The target is a phage protein from Pseudomonadota, possibly a single domain of it.

Target sequence: MQKLTLDYIKSLIVNADYQRFGDALTVCVLTLKNGFTVTGESACINKADFDADIGQKIAYDNAVEKIWQLEGYLAVQRKYEAAL

Starting antibody Fv, with heavy chain (HC) and light chain (LC) each numbered sequentially: VH: DVQLQESGPSLVKPSQTLSLTCSVTGDSISNGYWSWIRKFPGNRLEYMGYVSNERIIFYNPSLKSRISITRDTSKNQYYLDLNSVTTEDTATYYCANDSPYYWGQGTLVTVSA VL: DIVLTQSPATLSVTPGNSVSLSCRASQSVRDNLHWYQQKSHESPRLLIKYADELDSGIPSRFRGRGRGTRFRLSINSVETEDFGMYFCQQNYRQLVTFGGGTKLEIK

This is the structural model for those sequences.
């Protein structure tokens, strides 16, 4: 059984967009090869601690985590369908 | 086989911009993730960032707005620009592909008056 | 940031003996932990990817194991070409980080 890898996950990503909302929230939107999108978020509790570069890093990582879950689900679903 | 080769000046003065080129052969830089990493005196490695395309770029927050990584797919090259250097930027600079798995030979850049 | 802590800092060994190097992550990286060898005046060479997958052309005396936060690199019957620095590296997060290294030297 082929292992799901970060290299494969990264190969699916064709675009990354970032949006700030106020001075405490960063949202990352990743677009995949098939057109599907996932979002990841980063929120700073204290406005004085807000750092745009750190916010983007965290938001991206959280979006990628969702892709891990989606690809894991797809792998199980495909195996189930092949057994029908 | 994929080969990566760094080029650029070996000596840069404080406050100037450090500019390096990575020339890639054996694979196209149009796909994948293309990184810069540096190794300080004392063997500490620091990941600087990557470019994949114009909309998929990452910079280490510790470098803030000083860093720019760009590419020219027609030359199969990608570039590092590091602004406002100090002596603390003295390091061996490597280009590398993907995760990074495969590294160039490295080029020592000394920042000195 | 995910901090990787390697131990020991230095490991002295007589050729023919076996060794084990440790890498601990400050938080889980699942299996996204890779091992590199770097000899003097050379660039890093990939040995093991994804905790336990030997890279092409790497001798079978190298073995990786671990998951989550604790990882080990084993070298069975160390050979003279094996002396040098060993680094672990994680890419579970976008900000790639490296361990401080273990120097493998002749006893």
């Amino acid at each position: 059984m082929q292992k799901l890898t970060l290299d494969y996950i990264k190969s699916l990503i064709v675009n990354a967009d970032y949006q700030r909302f106020g001075d405490a929230l960063t949202v990352c939107v990743l677009t995949l090869k098939n057109g599907f999108t996932v979002t990841g978020e980063s929120a700073c509790i204290n406005k004085a601690d807000f750092d745009a570069d750190i916010g983007q890093k965290i938001a991206y990582d959280n979006a990628v985590e969702k892709i891990w879950q989606l690809e894991g689900y797809l792998a199980v679903q495909r195996k189930y369908e092949a057994a029908l | 086989d994929v080969q990566l080769q760094e080029s650029g000046p070996s000596l840069v003065k404080p406050s100037q911009t450090l500019s390096l080129t990575c020339s890639v052969t054996g694979d196209s830089i149009s796909n994948g993730y293309w990184s810069w990493i540096r190794k300080f005196p004392g063997n500490r490695l620091e990941y600087m960032g990557y470019v994949s395309n114009e909309r998929i770029i990452f910079y280490n927050p510790s470098l803030k707005s000083r860093i720019s990584i760009t590419r020219d797919t027609s030359k199969n090259q990608y570039y590092l620009d590091l602004n406002s250097v100090t002596t603390e930027d003295t390091a061996t600079y490597y280009c590398a592909n993907d995760s990074p798995y495969y590294w160039g030979q490295g080029t020592l850049v000394t920042v000195s008056a | 940031d995910i901090v990787l802590t390697q131990s020991p800092a230095t490991l002295s060994v007589t050729p023919g003996n076996s060794v084990s190097l440790s890498c601990r992550a400050s938080q889980s990286v699942r299996d996204n932990l890779h091992w590199y060898q770097q000899k003097s005046h050379e660039s890093p060479r990939l040995l093991i990817k994804y905790a336990d997958e030997l890279d092409s052309g790497i001798p079978s005396r190298f073995r990786g194991r671990g998951r989550g936060t604790r990882f080990r690199l084993s070298i069975n019957s160390v050979e003279t070409e094996d002396f040098g620095m060993y680094f672990c590296q994680q890419n579970y997060r976008q900000l790639v980080t490296f361990g401080g290294g273990t120097k493998l030297e002749i006893k």

All structures here, and every gain, loss or tie, are computed rather than measured.

## Trial 1: LC Gln94

With valine in place of LC Gln94, in CDR-L3, the design is far inferior by the score to the starting baseline. The glutamine rests against target Tyr60, and its backbone hydrogen-bonds to target Asp61. Valine could in principle keep that bond, but the variant has no reliable pose, so the cause is unclear.

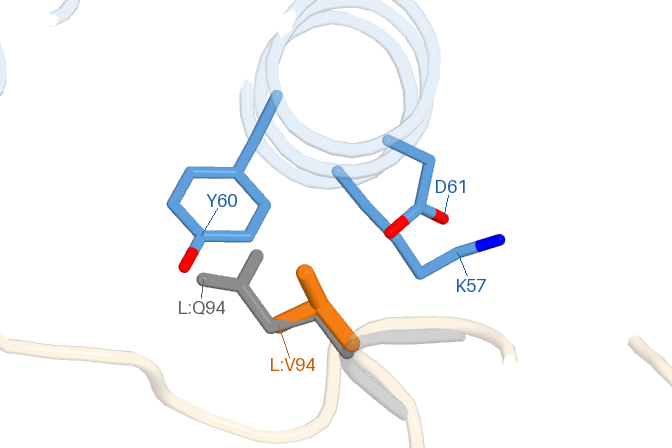
Valine in place of LC Gln94, overlaid on the baseline pose near target Lys57, Tyr60 and Asp61, with the old side chain gray, the new one orange and the target blue. Only one of the repeated predictions is pictured each time, with dashes for its possible hydrogen bonds; the discussion ignores those that don't recur across predictions.

## Trial 2: HC Arg55

Asparagine in place of HC Arg55, in CDR-H2, comes out far behind in the prediction. Arginine lies against target Asn15 and forms a salt bridge with target Asp17. Asparagine is shorter and neutral, which may be why no dependable pose emerges.

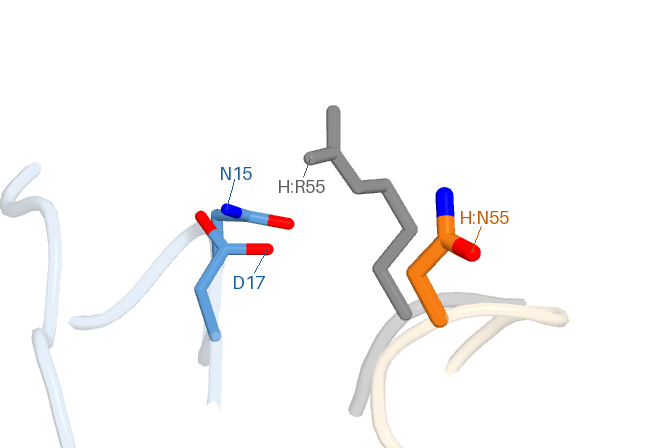
Asparagine in place of HC Arg55, overlaid on the baseline pose near target Asn15 and Asp17.

## Trial 3: HC Arg55 again

Glycine in place of HC Arg55 is also far inferior by the score, and its placement is uncertain. It leaves no side chain to meet target Asn15 or Asp17 and may loosen the loop. Both replacements suggest that arginine's reach or charge matters.

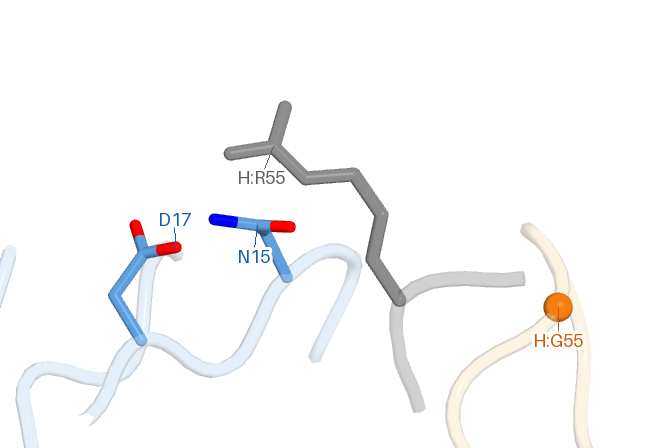
Glycine in place of HC Arg55, overlaid on the baseline pose near target Asn15 and Asp17.

## Trial 4: LC Arg30

Proline in place of LC Arg30, in CDR-L1, puts the design far behind in the prediction. It removes a salt bridge to target Glu65 and also restricts the backbone. Without a trustworthy pose, those effects cannot be separated.

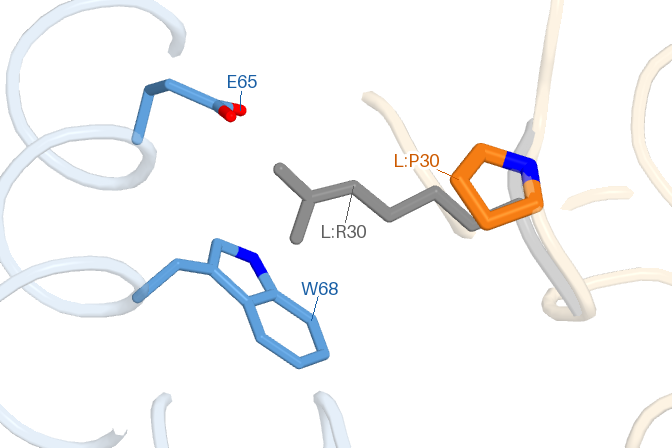
Proline in place of LC Arg30, overlaid on the baseline pose near target Glu65 and Trp68.

## Trial 5: HC Tyr33

With phenylalanine in place of HC Tyr33, in CDR-H1, the result is far inferior by the score. Tyrosine leans on target Lys10 and hydrogen-bonds to its backbone. Phenylalanine lacks only the hydroxyl, yet the pose becomes unreliable, suggesting that this bond helps position the antibody.

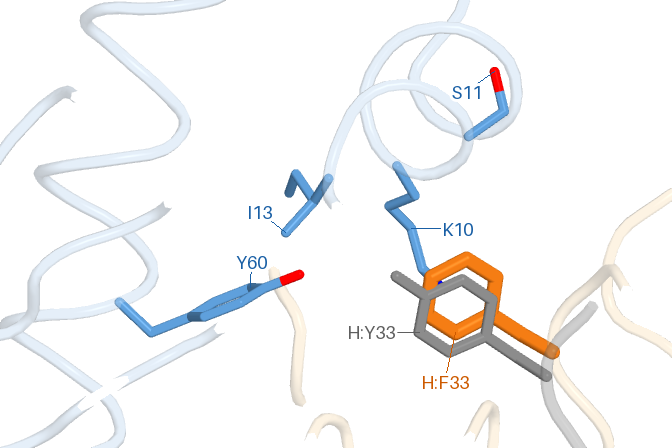
Phenylalanine in place of HC Tyr33, with target Lys10, Ser11, Ile13 and Tyr60.

## Trial 6: HC Tyr101

Arginine in place of HC Tyr101, in CDR-H3, comes out far behind in the prediction. Tyrosine both touches and hydrogen-bonds to target Asp7. A positive charge looks attractive beside an aspartate, but no convincing pose results, perhaps because flexible arginine cannot reproduce the ring's fit.

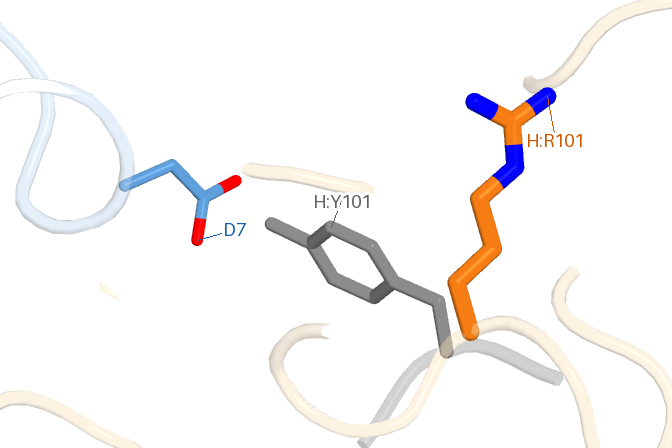
Arginine in place of HC Tyr101, overlaid on the baseline pose near target Asp7.

## Trial 7: LC Asp31

Glycine in place of LC Asp31, in CDR-L1, is about level by the score and is not kept. Aspartate sits against target Lys3 in a salt bridge, while glycine makes no consistent contact. LC Asp52 and Glu53 also pair with that lysine in the baseline, so one partner may be dispensable.

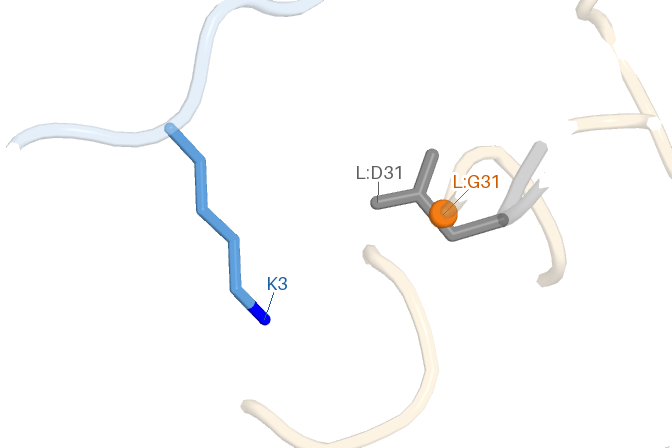
Glycine in place of LC Asp31, with target Lys3.

## Trial 8: LC Tyr50

Aspartate in place of LC Tyr50, in CDR-L2, comes out ahead in the prediction and becomes the baseline. Tyrosine contacts target Thr5 and hydrogen-bonds to both the side chain and backbone of target Asp7, whereas aspartate only grazes target Lys3.

Nearby, LC Asn32 gains contact with target Leu6, and LC Asp31 stops packing against target Lys3. Removing the ring may let the loop settle against Leu6, though the contacts do not fully explain the gain.

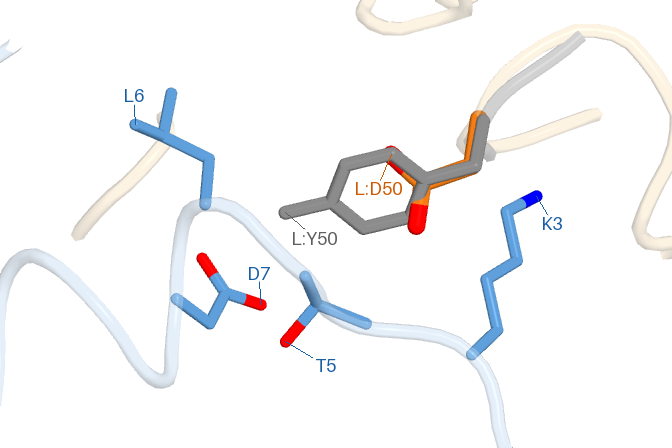
Aspartate in place of LC Tyr50, with target Lys3, Thr5, Leu6 and Asp7.

## Trial 9: HC Tyr50

Glycine in place of HC Tyr50, in CDR-H2, is far inferior by the score and leaves the pose in doubt. This tyrosine only brushes target Tyr60, so direct contact explains little. Its ring may instead support neighboring binder residues.

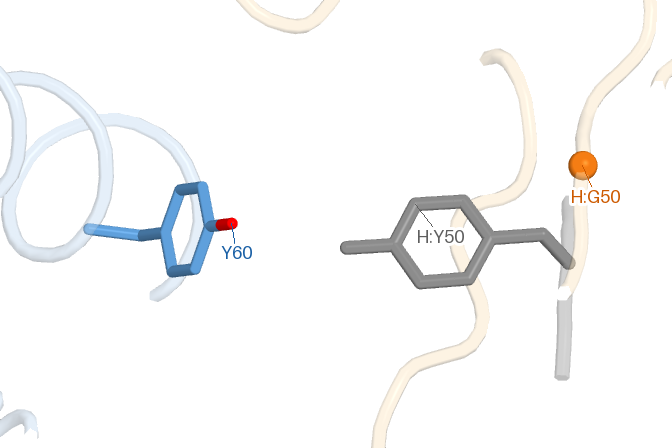
Glycine in place of HC Tyr50, with target Tyr60.

## Trial 10: HC Ile56

With leucine in place of HC Ile56, in CDR-H2, the design is superior by the score, and the change is carried forward. Isoleucine contacts target Ile13, Val14 and Asn15, and leucine keeps the first two. HC Asn53 gains a hydrogen bond to the backbone of target Val14, and HC Arg55 gains a backbone-to-backbone bond with target Ala16.

Moving the side chain's branch outward plausibly lets the loop align with this target strand. The gain comes despite LC Glu53 losing its salt bridge to target Lys3 and LC Asn91 losing contact with target Leu6.

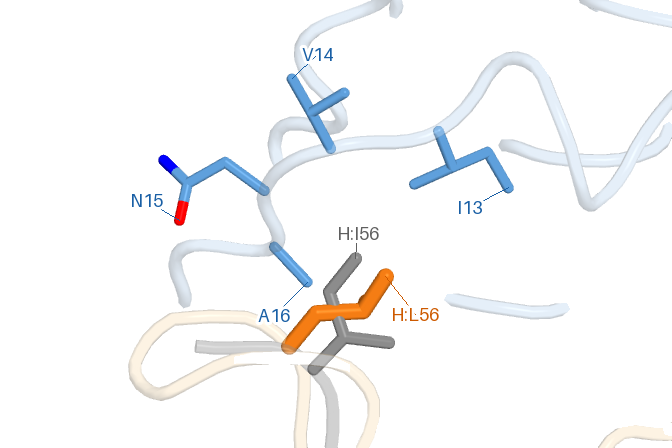
Leucine in place of HC Ile56, with target Ile13, Val14, Asn15 and Ala16.

## Trial 11: HC Leu56

Tyrosine in place of HC Leu56 falls far behind in the prediction. Leucine fits against target Ile13 and Val14, but tyrosine yields no credible pose. Its larger, rigid ring may push the loop away from the strand.

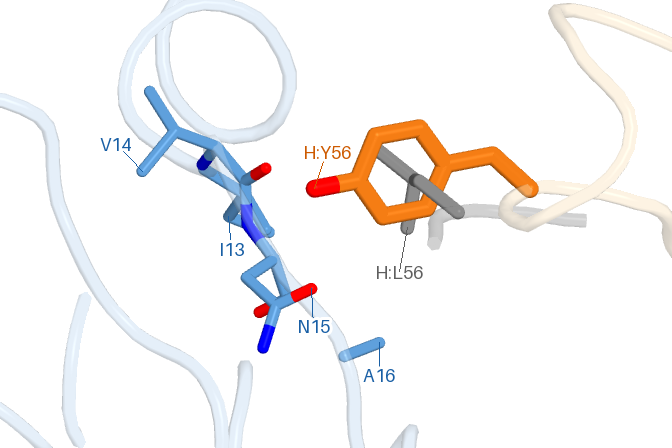
Tyrosine in place of HC Leu56, with target Ile13, Val14, Asn15 and Ala16.

## Trial 12: LC Arg93

Lysine in place of LC Arg93, in CDR-L3, roughly ties in the prediction, so arginine stays. Both lie against target Asp61, but only arginine forms a salt bridge with target Glu65. That bridge apparently adds little.

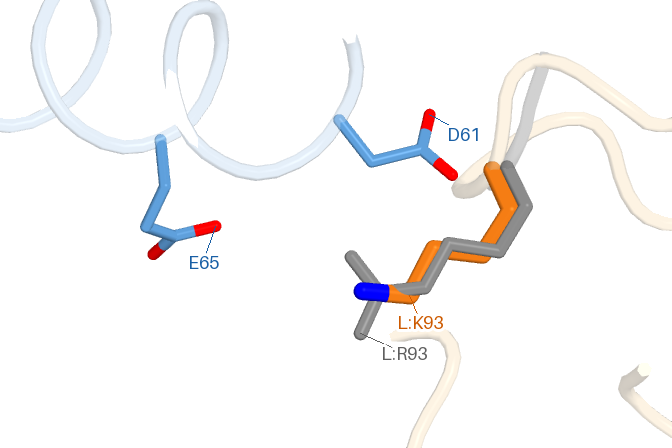
Lysine in place of LC Arg93, with target Asp61 and Glu65.

## Trial 13: LC Asn32 and Gln94

Methionine in place of LC Asn32, in CDR-L1, together with valine in place of LC Gln94, is superior by the score. Both enter the baseline. Asparagine touches target Leu6, while the longer, nonpolar methionine also reaches target Trp68, a good match for two hydrophobic helix residues.

Valine keeps the contact with target Tyr60 and the backbone bond to target Asp61, and adds target Lys57. LC Asn91 regains target Leu6, and LC Tyr92 now packs against target Glu65. Neither change can take sole credit, and since valine fared so poorly in trial 1, its effect appears to depend on the surrounding sequence.

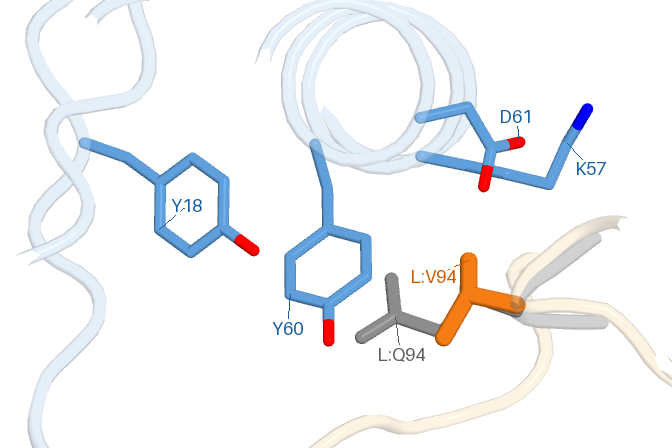
Valine in place of LC Gln94, with target Tyr18, Lys57, Tyr60 and Asp61.

## Trial 14: HC Tyr33 and LC Arg93

Tryptophan in place of HC Tyr33, combined with lysine in place of LC Arg93, comes out behind in the prediction. Tryptophan still rests on target Lys10 but loses the hydrogen bond to its backbone, while lysine preserves the contact with target Asp61. Lysine was neutral on an earlier baseline, so the missing bond is the likelier cause, consistent with trial 5.

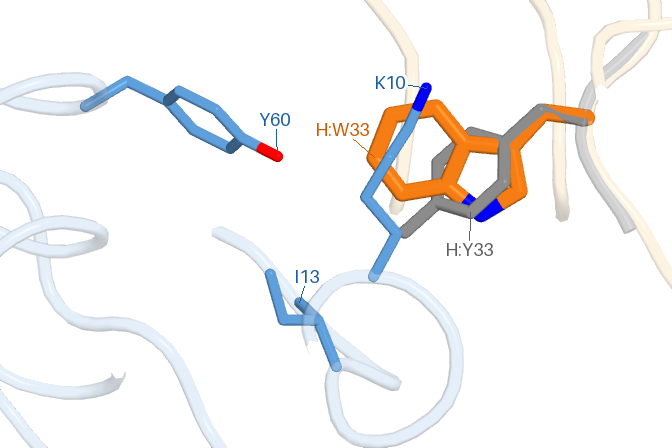
Tryptophan in place of HC Tyr33, with target Lys10, Ile13 and Tyr60.

## Trial 15: HC Arg55 and LC Arg93

With glycine in place of HC Arg55 and lysine in place of LC Arg93, the design is far inferior by the score. In this baseline, HC Arg55 contacts target Asn15 and bonds backbone-to-backbone with target Ala16, while LC Arg93 touches target Asp61. The variant has no reliable pose. Trials 3 and 12 point toward the glycine, even though the arginine it replaces no longer bridges to target Asp17.

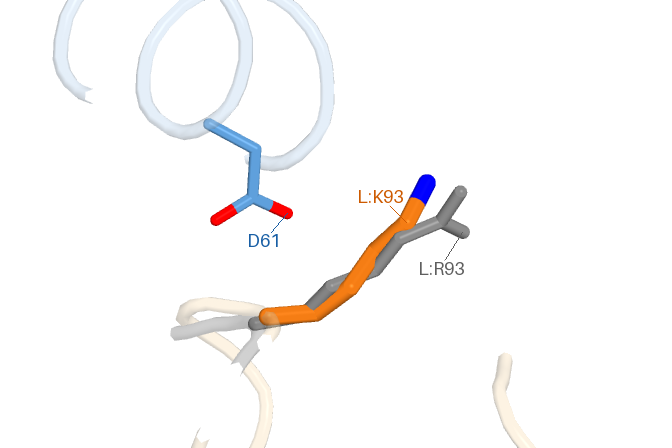
Lysine in place of LC Arg93, overlaid on the baseline pose near target Asp61.

## Trial 16: HC Leu56 and LC Asn91

Phenylalanine in place of HC Leu56, plus methionine in place of LC Asn91 in CDR-L3, lands far behind in the prediction. The original residues contact target Ile13 and Val14, and target Leu6, respectively. The variant cannot be placed with confidence. Crowding by the ring would agree with trial 11, but methionine may also contribute.

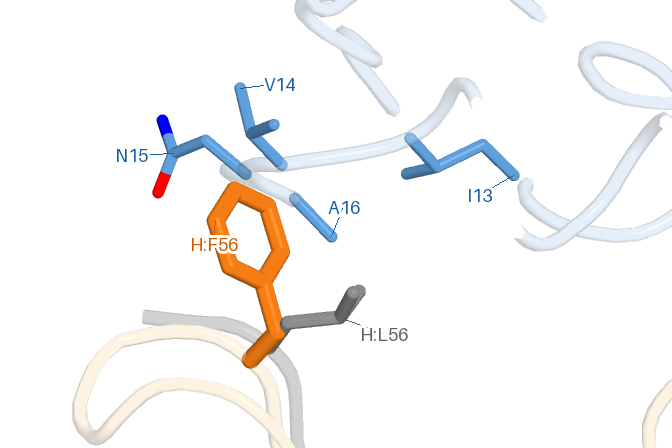
Phenylalanine in place of HC Leu56, overlaid on the baseline pose near target Ile13, Val14, Asn15 and Ala16.

## Trial 17: HC Tyr33 and Arg55

Tryptophan in place of HC Tyr33 with glycine in place of HC Arg55 is far inferior by the score. Tryptophan again touches target Lys10 without the hydrogen bond, and glycine holds neither target Asn15 nor Ala16.

CDR-H2 seems to slip along the strand. HC Leu56 trades target Ile13 and Val14 for Asn15, HC Glu54 meets target Val14, and HC Asn53 loses its bond to that valine's backbone. Both changes may contribute to the decline.

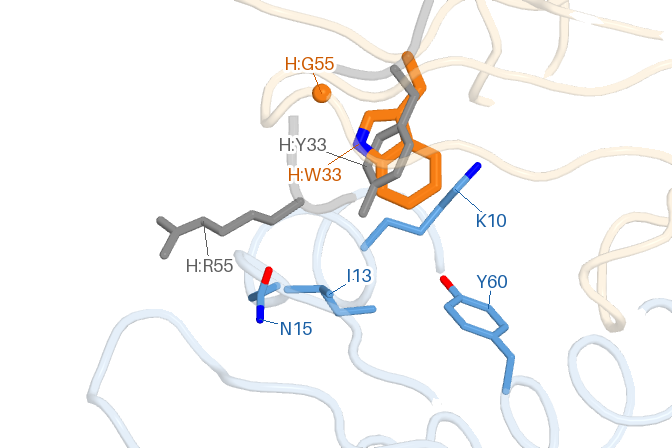
Tryptophan in place of HC Tyr33 and glycine in place of HC Arg55, with target Lys10, Ile13, Asn15 and Tyr60.

## What the predictions favor

The best design comes from trial 13 and carries HC Leu56 with LC Met32, Asp50 and Val94. It is far superior to the start by the score, with a confidently modelled interface.

Final sequence: VH: DVQLQESGPSLVKPSQTLSLTCSVTGDSISNGYWSWIRKFPGNRLEYMGYVSNERLIFYNPSLKSRISITRDTSKNQYYLDLNSVTTEDTATYYCANDSPYYWGQGTLVTVSA VL: DIVLTQSPATLSVTPGNSVSLSCRASQSVRDMLHWYQQKSHESPRLLIKDADELDSGIPSRFRGRGRGTRFRLSINSVETEDFGMYFCQQNYRVLVTFGGGTKLEIK

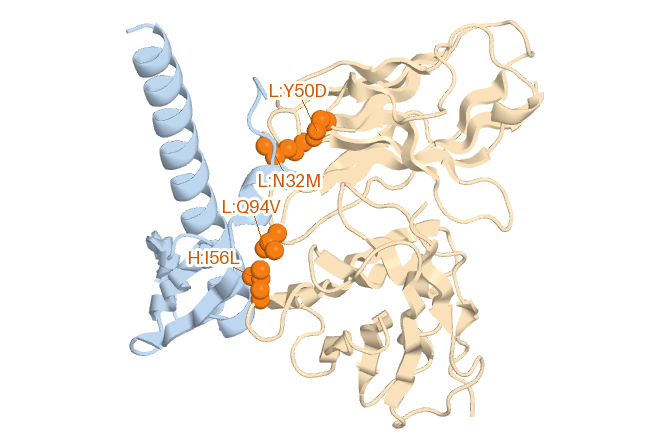
The final complex, with the target pale blue, the binder pale orange and side chains that differ from the start as orange spheres.

On the heavy chain, the predictions favor hydrogen bonds to the target backbone: HC Tyr33 to Lys10, HC Asn53 to Val14, and HC Arg55 to Ala16. Position 33 prefers tyrosine's hydroxyl, position 55 a long arginine, and position 56 a leucine against target Ile13 and Val14. HC Ser99 supplies a hydrogen bond to target Asp7.

On the light chain, they favor nonpolar Met32 against target Leu6 and Trp68, paired with Val94 against target Lys57 and Tyr60, and aspartate over tyrosine at position 50. HC Phe58, HC Pro61 and LC Leu95 also surround target Lys57, with LC Asp1 offering a countercharge.

Individual salt bridges from LC Asp31 and Arg93 appear optional. The changes to avoid are aromatic rings at HC 56, short residues at HC 55, phenylalanine or tryptophan at HC 33, glycine at HC 50, arginine at HC 101 and proline at LC 30.